Redesigning an antibody against a bacterial YdhG-like protein

The target is a bacterial YdhG-like domain-containing protein: MKELDHPLKKEVEVVRRLILGVDPEIREGIKWNAPSFRTTEHFATFNLRAKDRIRLILHFGAKVKATAKEGIEVADPSGLLEWLARDRCLVSFSDKNDVEAKRGALEAVIREWMRWV

The starting antibody Fv has heavy (H:) and light (L:) chains, each numbered sequentially, and target residues carry no prefix: VH: DVQLQESGPSLVKPSQTLSLTCSVTGDLVADNFWSWIRKFPGNRLEYMGYVFDEEFIYYNPSLKSRISITRDTSKNQYYLDLNSVTTEDTATYYCANQNLQYWGQGTLVTVSA VL: DIVLTQSPATLSVTPGNSVSLSCRASQSVVPLLHWYQQKSHESPRLLIKYASELVSGIPSRFRGRGRGTRFRLSINSVETEDFGMYFCQQGFSSPKTFGGGTKLEIK

Computed backbone of the complex, before any changes:
């Protein structure tokens, strides 16, 4: 984190803290050359290629439960998630205000996503 | 584990600024969310806001521009300033951590002429 | 703001009996609903986080359930130390908000 060179580094740091605060079992690591979060498997990884926004990809590792392959149910009443596949989602943040507006919804979807991991 | 303690005056005159300090032990104020909450007579709780750092702060719109929450990482403290107080700001004030799991003991502040 | 409506306002119970407290949200707060106990002259104590997760050190007679807009806190076989105020709190939408509380008192 301290070596991160990104215009939205503060927002990345804030989102990191929000994710880690969801559950004490969450560990931070590196995946796809970016900060990533795991329990038994990595389930959330930053995509920092764009400079005007940050993206968080919700995903699974190599093992996927049979029920997850049929369709993952994640409560998302605010419409936070952009579904890329049946088992992969994108969350975007454009600035500090966007992070604050989305922080409660992010916490909710991270907790729901972890139930499928 | 984490301990928080509020300090400051217990009596403030109307139109003055209410100023409180929260001292934190067992965790670092830096790189974390730190909150202020108040409880009015009659058991109504109001979330006032948080500070993460100087560039990332949240204030409840109900307090508009009257509220300021700041920190001093070298002292491991954070602060509440509430401007232009009235008797309606009489409450017990609490500091708390990110998840509102650890709370200070609370300090009653009375606004009275 | 998300309004949390707690009912009843006061609940009288004989120790040993079980009770259930209600919290209803004005819009979905999907699991970010938390329950606190506050006794006289004490700070709030977190009992249940995320609607149903019992906080470490809290007796197992406390149980939370619900999702969306309807939540309940149950206390199985109330003990004398359980009397006091109970608040629900949502963290889904800013600002965080609290319910008006339920006072649990001895019958």
């Amino acid at each position: 984190m301290k070596e991160l060179d990104h215009p939205l580094k503060k927002e990345v740091e804030v989102v990191r803290r929000l994710i880690l605060g969801v559950d004490p079992e969450i560990r931070e690591g590196i995946k796809w050359n970016a900060p990533s979060f795991r329990t038994t498997e990595h389930f959330a990884t930053f995509n920092l290629r764009a400079k005007d926004r940050i993206r968080l990809i919700l995903h699974f590792g190599a093992k996927v439960k049979a029920t997850a392959k049929e369709g993952i149910e994640v409560a998302d009443p605010s419409g936070l998630l952009e579904w890329l596949a049946r088992d992969r989602c994108l969350v975007s943040f454009s600035d500090k205000n966007d992070v604050e507006a989305k922080r409660g919804a992010l916490e909710a979807v991270i907790r729901e996503w972890m139930r499928w991991v | 584990d984490v301990q928080l303690q509020e300090s400051g005056p217990s009596l403030v005159k109307p139109s003055q600024t209410l100023s409180l300090t929260c001292s934190v032990t067992g965790d670092l104020v830096a790189d974390n969310f730190w909150s202020w909450i108040r409880k009015f007579p009659g058991n109504r709780l109001e979330y006032m806001g948080y500070v993460f750092d100087e560039e990332f702060i949240y204030y409840n719109p109900s307090l508009k521009s009257r509220i300021s929450i700041t920190r001093d990482t070298s002292k491991n403290q954070y602060y509440l300033d509430l401007n232009s107080v009235t008797t309606e700001d009489t409450a017990t004030y609490y500091c708390a951590n990110q998840n509102l799991q650890y709370w200070g003991q609370g300090t009653l502040v009375t606004v009275s002429a | 703001d998300i309004v949390l409506t707690q009912s009843p306002a006061t609940l009288s119970v004989t120790p040993g009996n079980s009770v259930s407290l209600s919290c209803r949200a004005s819009q979905s707060v999907v699991p970010l609903l938390h329950w606190y106990q506050q006794k006289s002259h004490e700070s709030p104590r977190l009992l249940i986080k995320y609607a149903s997760e019992l906080v470490s050190g809290i007796p197992s007679r406390f149980r939370g359930r619900g999702r969306g807009t309807r939540f309940r806190l149950s206390i199985n076989s109330v003990e004398t130390e359980d009397f006091g105020m109970y608040f629900c709190q949502q963290g889904f939408s800013s600002p965080k908000t609290f319910g008006g509380g339920t006072k649990l008192e001895i019958k």

Every structure and outcome here comes from computer prediction rather than laboratory measurement.

In CDR-H2, H:Tyr50 hydrogen-bonds to Glu100 and rests against Arg103, while H:Asp53 forms a salt bridge with Lys10. Would you expect H:Y50F with H:D53N to help the binder engage the target?

Result: No, the pair is predicted to hinder engagement severely, and no reliable bound arrangement emerges. Losing the hydroxyl, the negative charge or both could be responsible.

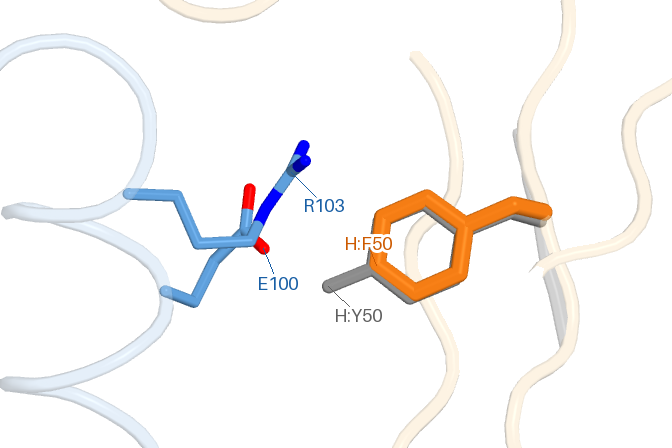
H:Y50F beside Glu100 and Arg103, with the old side chain gray, the new one orange and target residues blue. In every panel, a dashed line is a polar contact in that particular model; the description keeps to bonds found in a majority of the models.

L:Pro31 in CDR-L1 grazes Arg111 and Glu112, and L:Gly91 in CDR-L3 brushes Gly104. Will L:P31Q with L:G91S let the binder engage more strongly?

Result: No, about as strongly, by prediction. The glutamine finds no lasting partner and the serine only skims Gly104 and Glu107, so both seem peripheral. The starting design stays.

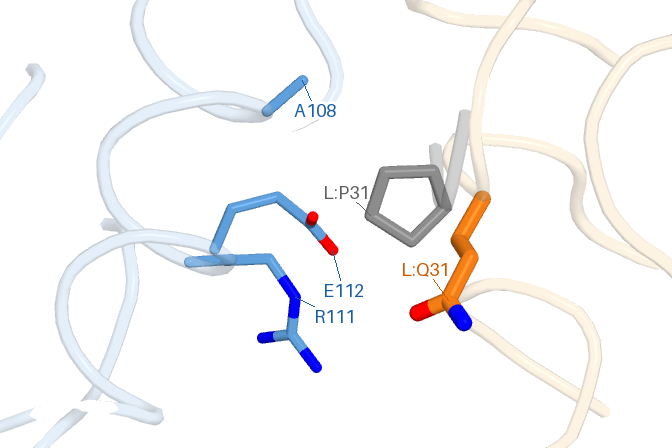
L:P31Q near Ala108, Arg111 and Glu112.

L:Phe92 in CDR-L3 lies against Pro77, Gly104, Ala105 and Ala108. Does L:F92Y improve binding?

Result: Yes, predicted binding goes up. Tyrosine keeps those contacts and adds hydrogen bonding to Ser78, including its backbone, which probably helps in this setting. This becomes the best design so far.

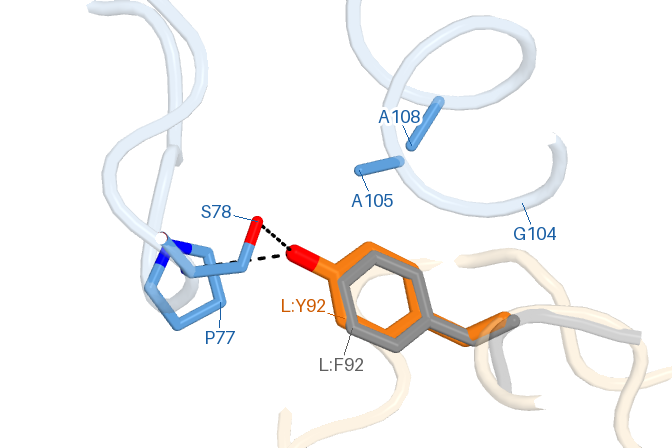
L:F92Y among Pro77, Ser78, Gly104, Ala105 and Ala108.

H:Asp53 pairs with Lys10, and L:Glu53 in CDR-L2 pairs with Arg111. How does a design with H:D53W and L:E53D stack up against the best design so far?

Result: Far behind it in predicted binding, with no dependable placement on the target. Tryptophan trades charge for bulk and aspartate has a shorter reach than glutamate, so either salt bridge may be the costly one to disturb.

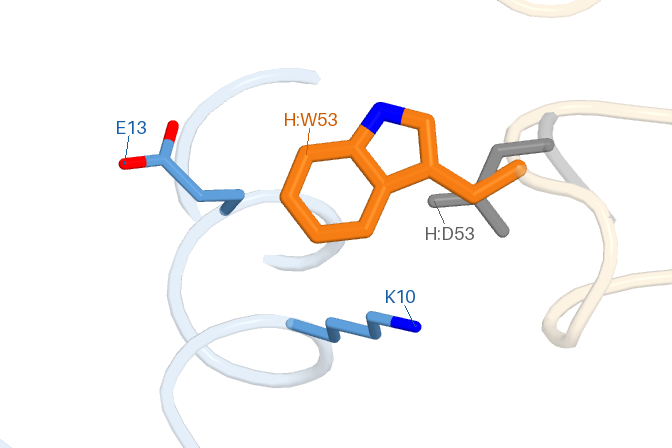
H:D53W near Lys10 and Glu13.

L:Leu32 in CDR-L1 touches Gly104, Glu107 and Ala108. If L:L32V went in, would the complex be more or less stable?

Result: More stable, as modelled, and the replacement is kept. Valine touches only Ala108, L:Tyr50 stops leaning on Glu107, and H:Tyr50 loses a hydrogen bond to Arg103. These thinner contacts do not explain the gain.

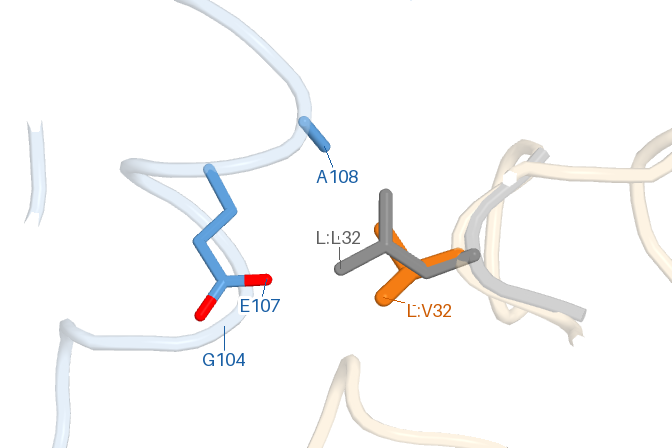
L:L32V facing Gly104, Glu107 and Ala108.

H:Tyr58 in CDR-H2 rests on Glu100. Would you expect H:Y58N to help engagement?

Result: No, the prediction is that it hinders engagement. Asparagine still reaches Glu100, but may cover it less well than tyrosine's ring does.

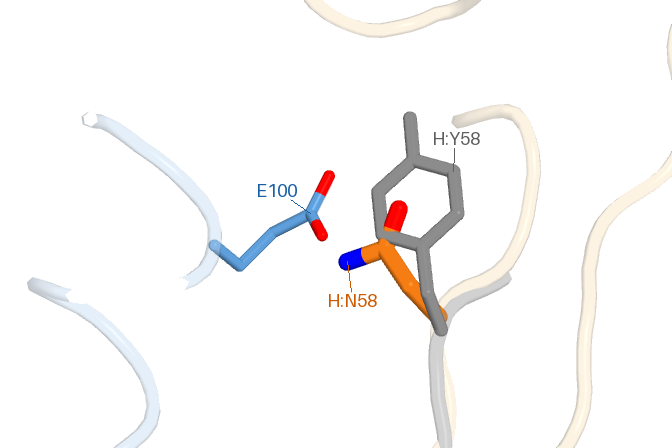
H:Y58N next to Glu100.

L:Tyr50 in CDR-L2 hydrogen-bonds to Glu107 and lies along Arg111. Will L:Y50D let the binder engage more strongly?

Result: No, much less strongly in the prediction. Aspartate gains a salt bridge with Arg111, but the bond to Glu107 goes and L:Glu53 no longer nestles against Arg111. The new charge probably cannot make up for the missing ring, especially near acidic Glu107.

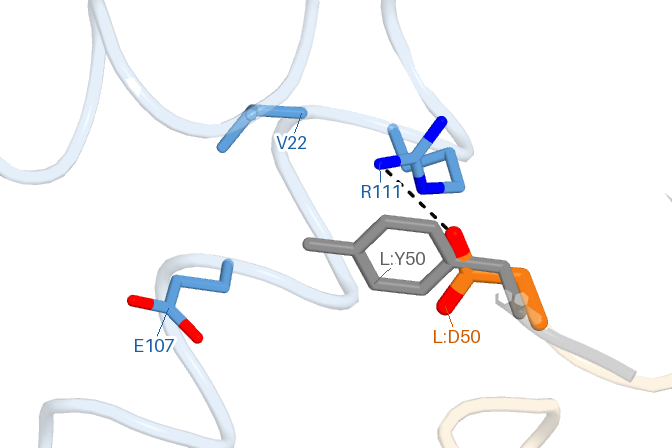
L:Y50D with Val22, Glu107 and Arg111.

L:Pro31 sits at the fringe of Arg111 and Glu112, while L:Tyr92 hydrogen-bonds to Ser78 and covers Pro77, Gly104, Ala105 and Ala108. Does L:P31T with L:Y92F improve binding?

Result: Yes, computed binding goes up, and both replacements carry forward. Threonine has no consistent partner, but neighboring L:Val30 now reaches Glu112. Phenylalanine keeps Pro77, Ala105 and Ala108, so the Ser78 bonds appear dispensable. Removing proline may let CDR-L1 settle differently, though neither replacement can take sole credit.

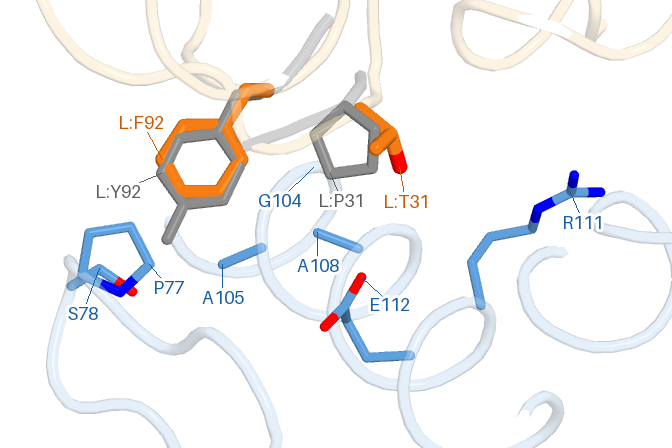
L:Y92F and L:P31T with Pro77, Ser78, Ala105, Ala108, Arg111 and Glu112.

L:Tyr50 still meets Glu107 and Arg111, and L:Lys96 in CDR-L3 sits near the similarly charged Arg103. How does L:Y50G with L:K96S compare with the best design so far?

Result: Far behind it on predicted binding. Glycine hardly reaches Arg111, serine has no regular contact, and L:Ser28 slips off Pro77, although other residues gain contacts. As with aspartate, losing the ring is a likely cost, and any relief of charge repulsion fails to offset the damage.

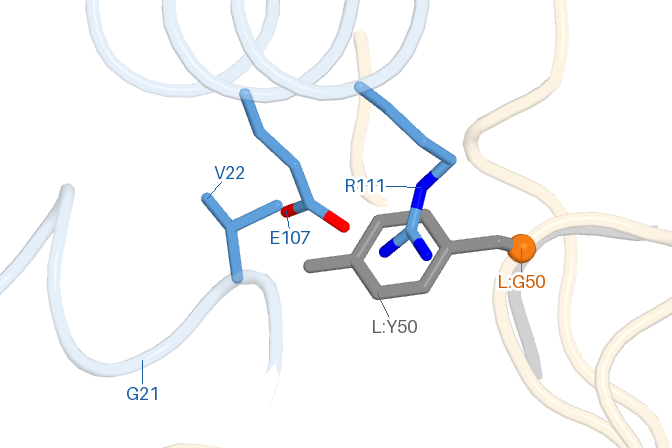
L:Y50G near Gly21, Val22, Glu107 and Arg111.

L:Val32 touches Ala108, close to where L:Tyr50 meets Glu107 and Arg111. With L:V32L and L:Y50W, would the complex be more or less stable?

Result: It is predicted to be more stable, making this the best design so far. Tryptophan spreads across Val22, Glu107, Ala108 and Arg111 and hydrogen-bonds to the Val22 backbone. Leucine meets Gly104, and L:Phe92 gains Ser78. The broader ring plausibly helps, but the preferred size at L:32 may depend on it, so the credit belongs to the pair.

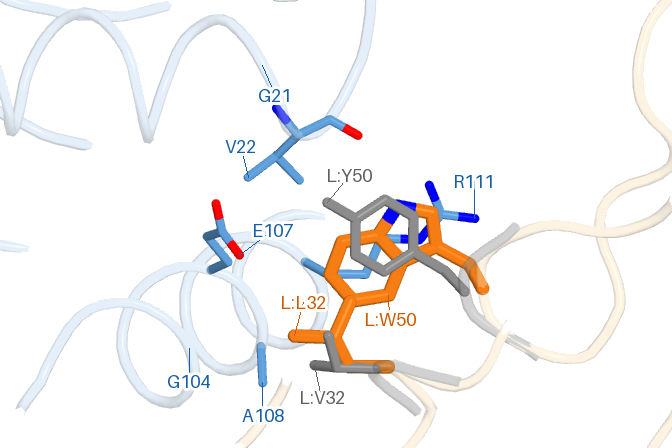
L:Y50W and L:V32L with Val22, Gly104, Glu107, Ala108 and Arg111.

H:Asn99 in CDR-H3 hydrogen-bonds to the Gly21 backbone, and L:Trp50 spans from Val22 to Arg111. Would you expect H:N99Q with L:W50Y to help engagement?

Result: No, modelled engagement weakens. Glutamine only brushes Gly21, and H:Gln98 loses its bond to the Arg17 backbone. Tyrosine hydrogen-bonds to Glu107 and the Val22 backbone but covers less surface. Either the loosened CDR-H3 or the smaller ring could account for the drop.

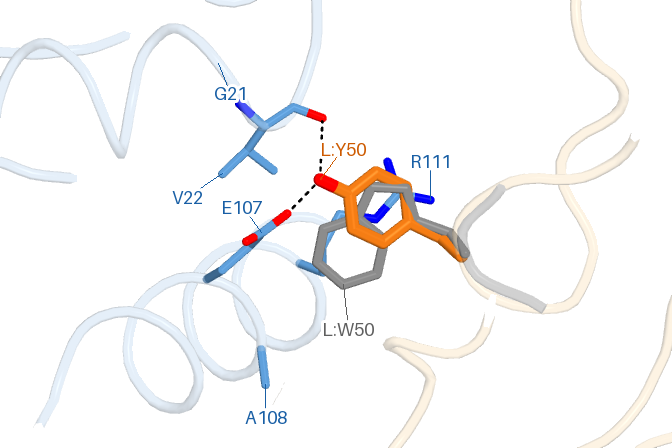
L:W50Y with Gly21, Val22, Glu107, Ala108 and Arg111.

H:Tyr50 engages Glu100 and Arg103, while L:Phe92 lies over Pro77, Ser78, Ala105 and Ala108, with a backbone hydrogen bond to Ala105. Will H:Y50N with L:F92L let the binder engage more strongly?

Result: No, less strongly, according to the prediction. Asparagine bonds to Arg103 but gives up Glu100, and leucine merely skims the old patch. Hydrogen bonds from H:Asn99 to Gly21 and L:Ser94 to Glu100 also vanish. Both replacements probably leave too little side chain to fill the space.

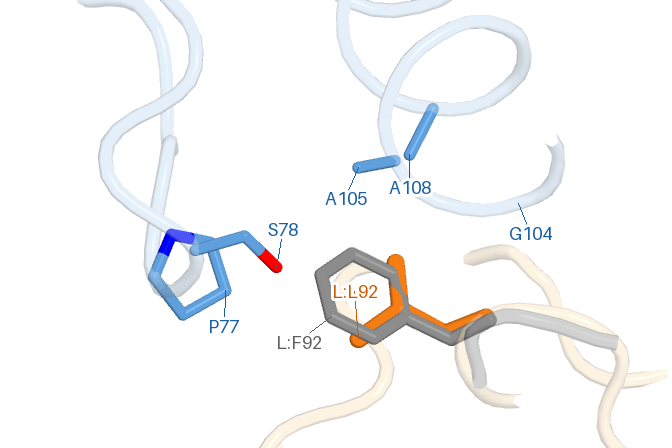
L:F92L near Pro77, Ser78, Gly104, Ala105 and Ala108.

L:Ser28 in CDR-L1 and L:Phe92 both touch Pro77. Does L:S28G with L:F92W improve binding?

Result: No, it is predicted to bind worse. Glycine lets go of Pro77. Tryptophan covers much the same patch as phenylalanine but lacks the backbone bond to Ala105. L:Val30 also loses Ala108 and Glu112, and L:Trp50 its bond to Val22. Extra bulk or a more flexible loop may have shifted the light chain.

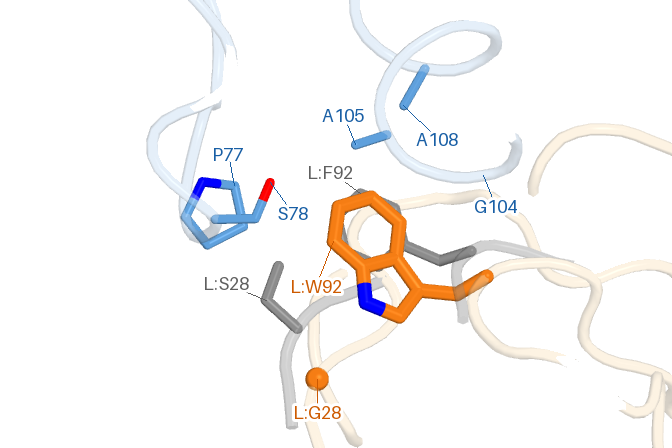
L:F92W and L:S28G with Pro77, Ser78, Gly104, Ala105 and Ala108.

H:Tyr50 still holds Glu100 and leans on Arg103. How does H:Y50G alone stack up against the best design so far?

Result: Far behind it in the prediction, which settles on no trustworthy complex. With nothing else changed, this suggests that the tyrosine is an anchor.

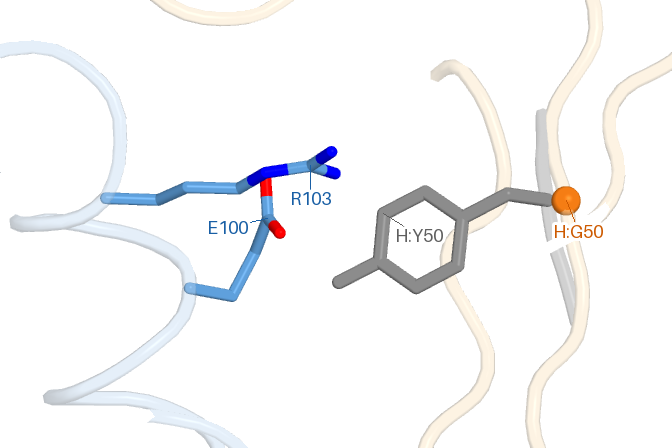
H:Y50G laid onto the earlier design's pose, beside Glu100 and Arg103.

H:Asp53 forms its salt bridge with Lys10, and H:Tyr58 rests on Glu100. If H:D53E and H:Y58W went in, would the complex be more or less stable?

Result: Less stable, as computed. Tryptophan keeps Glu100 and adds a hydrogen bond to it, but the longer glutamate loses Lys10 and approaches negatively charged Glu13. That misplaced charge is a plausible cause, though tryptophan may contribute.

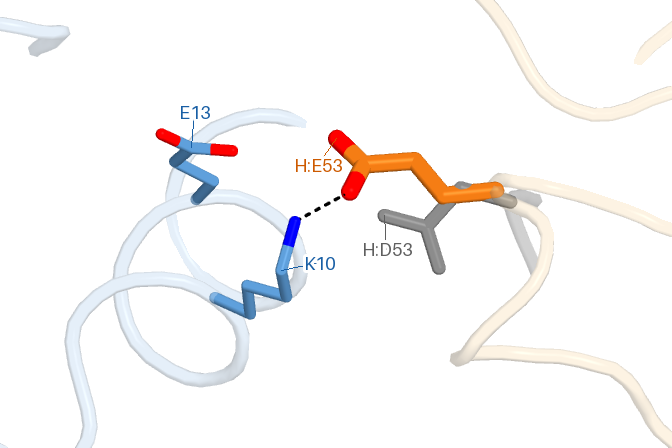
H:D53E near Lys10 and Glu13.

The best design overall is the one produced by L:V32L with L:Y50W, and its predicted binding is far better than the start's. Because L:32 and L:92 return to their original residues, it differs only by L:P31T and L:Y50W: VH: DVQLQESGPSLVKPSQTLSLTCSVTGDLVADNFWSWIRKFPGNRLEYMGYVFDEEFIYYNPSLKSRISITRDTSKNQYYLDLNSVTTEDTATYYCANQNLQYWGQGTLVTVSA VL: DIVLTQSPATLSVTPGNSVSLSCRASQSVVTLLHWYQQKSHESPRLLIKWASELVSGIPSRFRGRGRGTRFRLSINSVETEDFGMYFCQQGFSSPKTFGGGTKLEIK

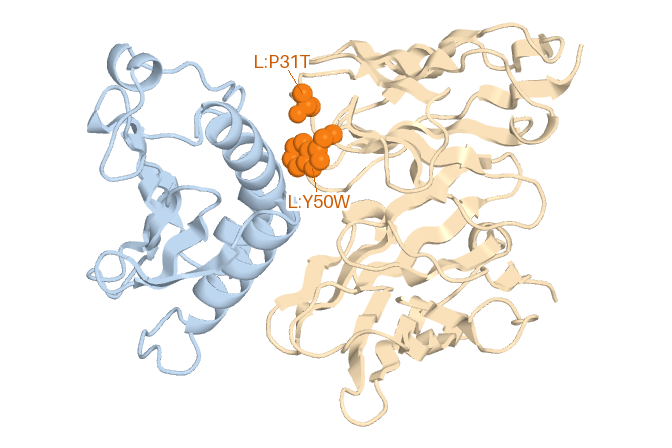
The final complex, with the target pale blue, the binder pale orange and side chains that differ from the start as orange spheres.

On this largely helical surface, the predictions favor well-fitted aromatic rings supported by precisely placed polar groups. In the heavy chain, that means tyrosine at H:50 against Glu100 and Arg103, tyrosine at H:58 beside Glu100, and a short acidic side chain at H:53 for Lys10. H:Phe33, H:Phe52 and H:Phe56 gather around Val14, and H:Gln98 and H:Asn99 bond to the backbone at Arg17 and Gly21. Of these five, only H:Asn99 is varied, and never alone.

In the light chain, the predictions favor a large ring at L:50 spanning Val22, Glu107, Ala108 and Arg111, with L:Glu53 pairing with Arg111. L:92 suits phenylalanine or tyrosine over Pro77, Ala105 and Ala108, and L:32 takes leucine or valine, apparently depending on its neighbors.

The modelled results argue against stripping the ring from either position 50, putting acid close to Glu107 or Glu13, and using leucine or tryptophan at L:92, though several of these warnings rest on paired replacements. An added salt bridge or hydrogen bond does not guarantee better predicted binding when the surrounding fit suffers.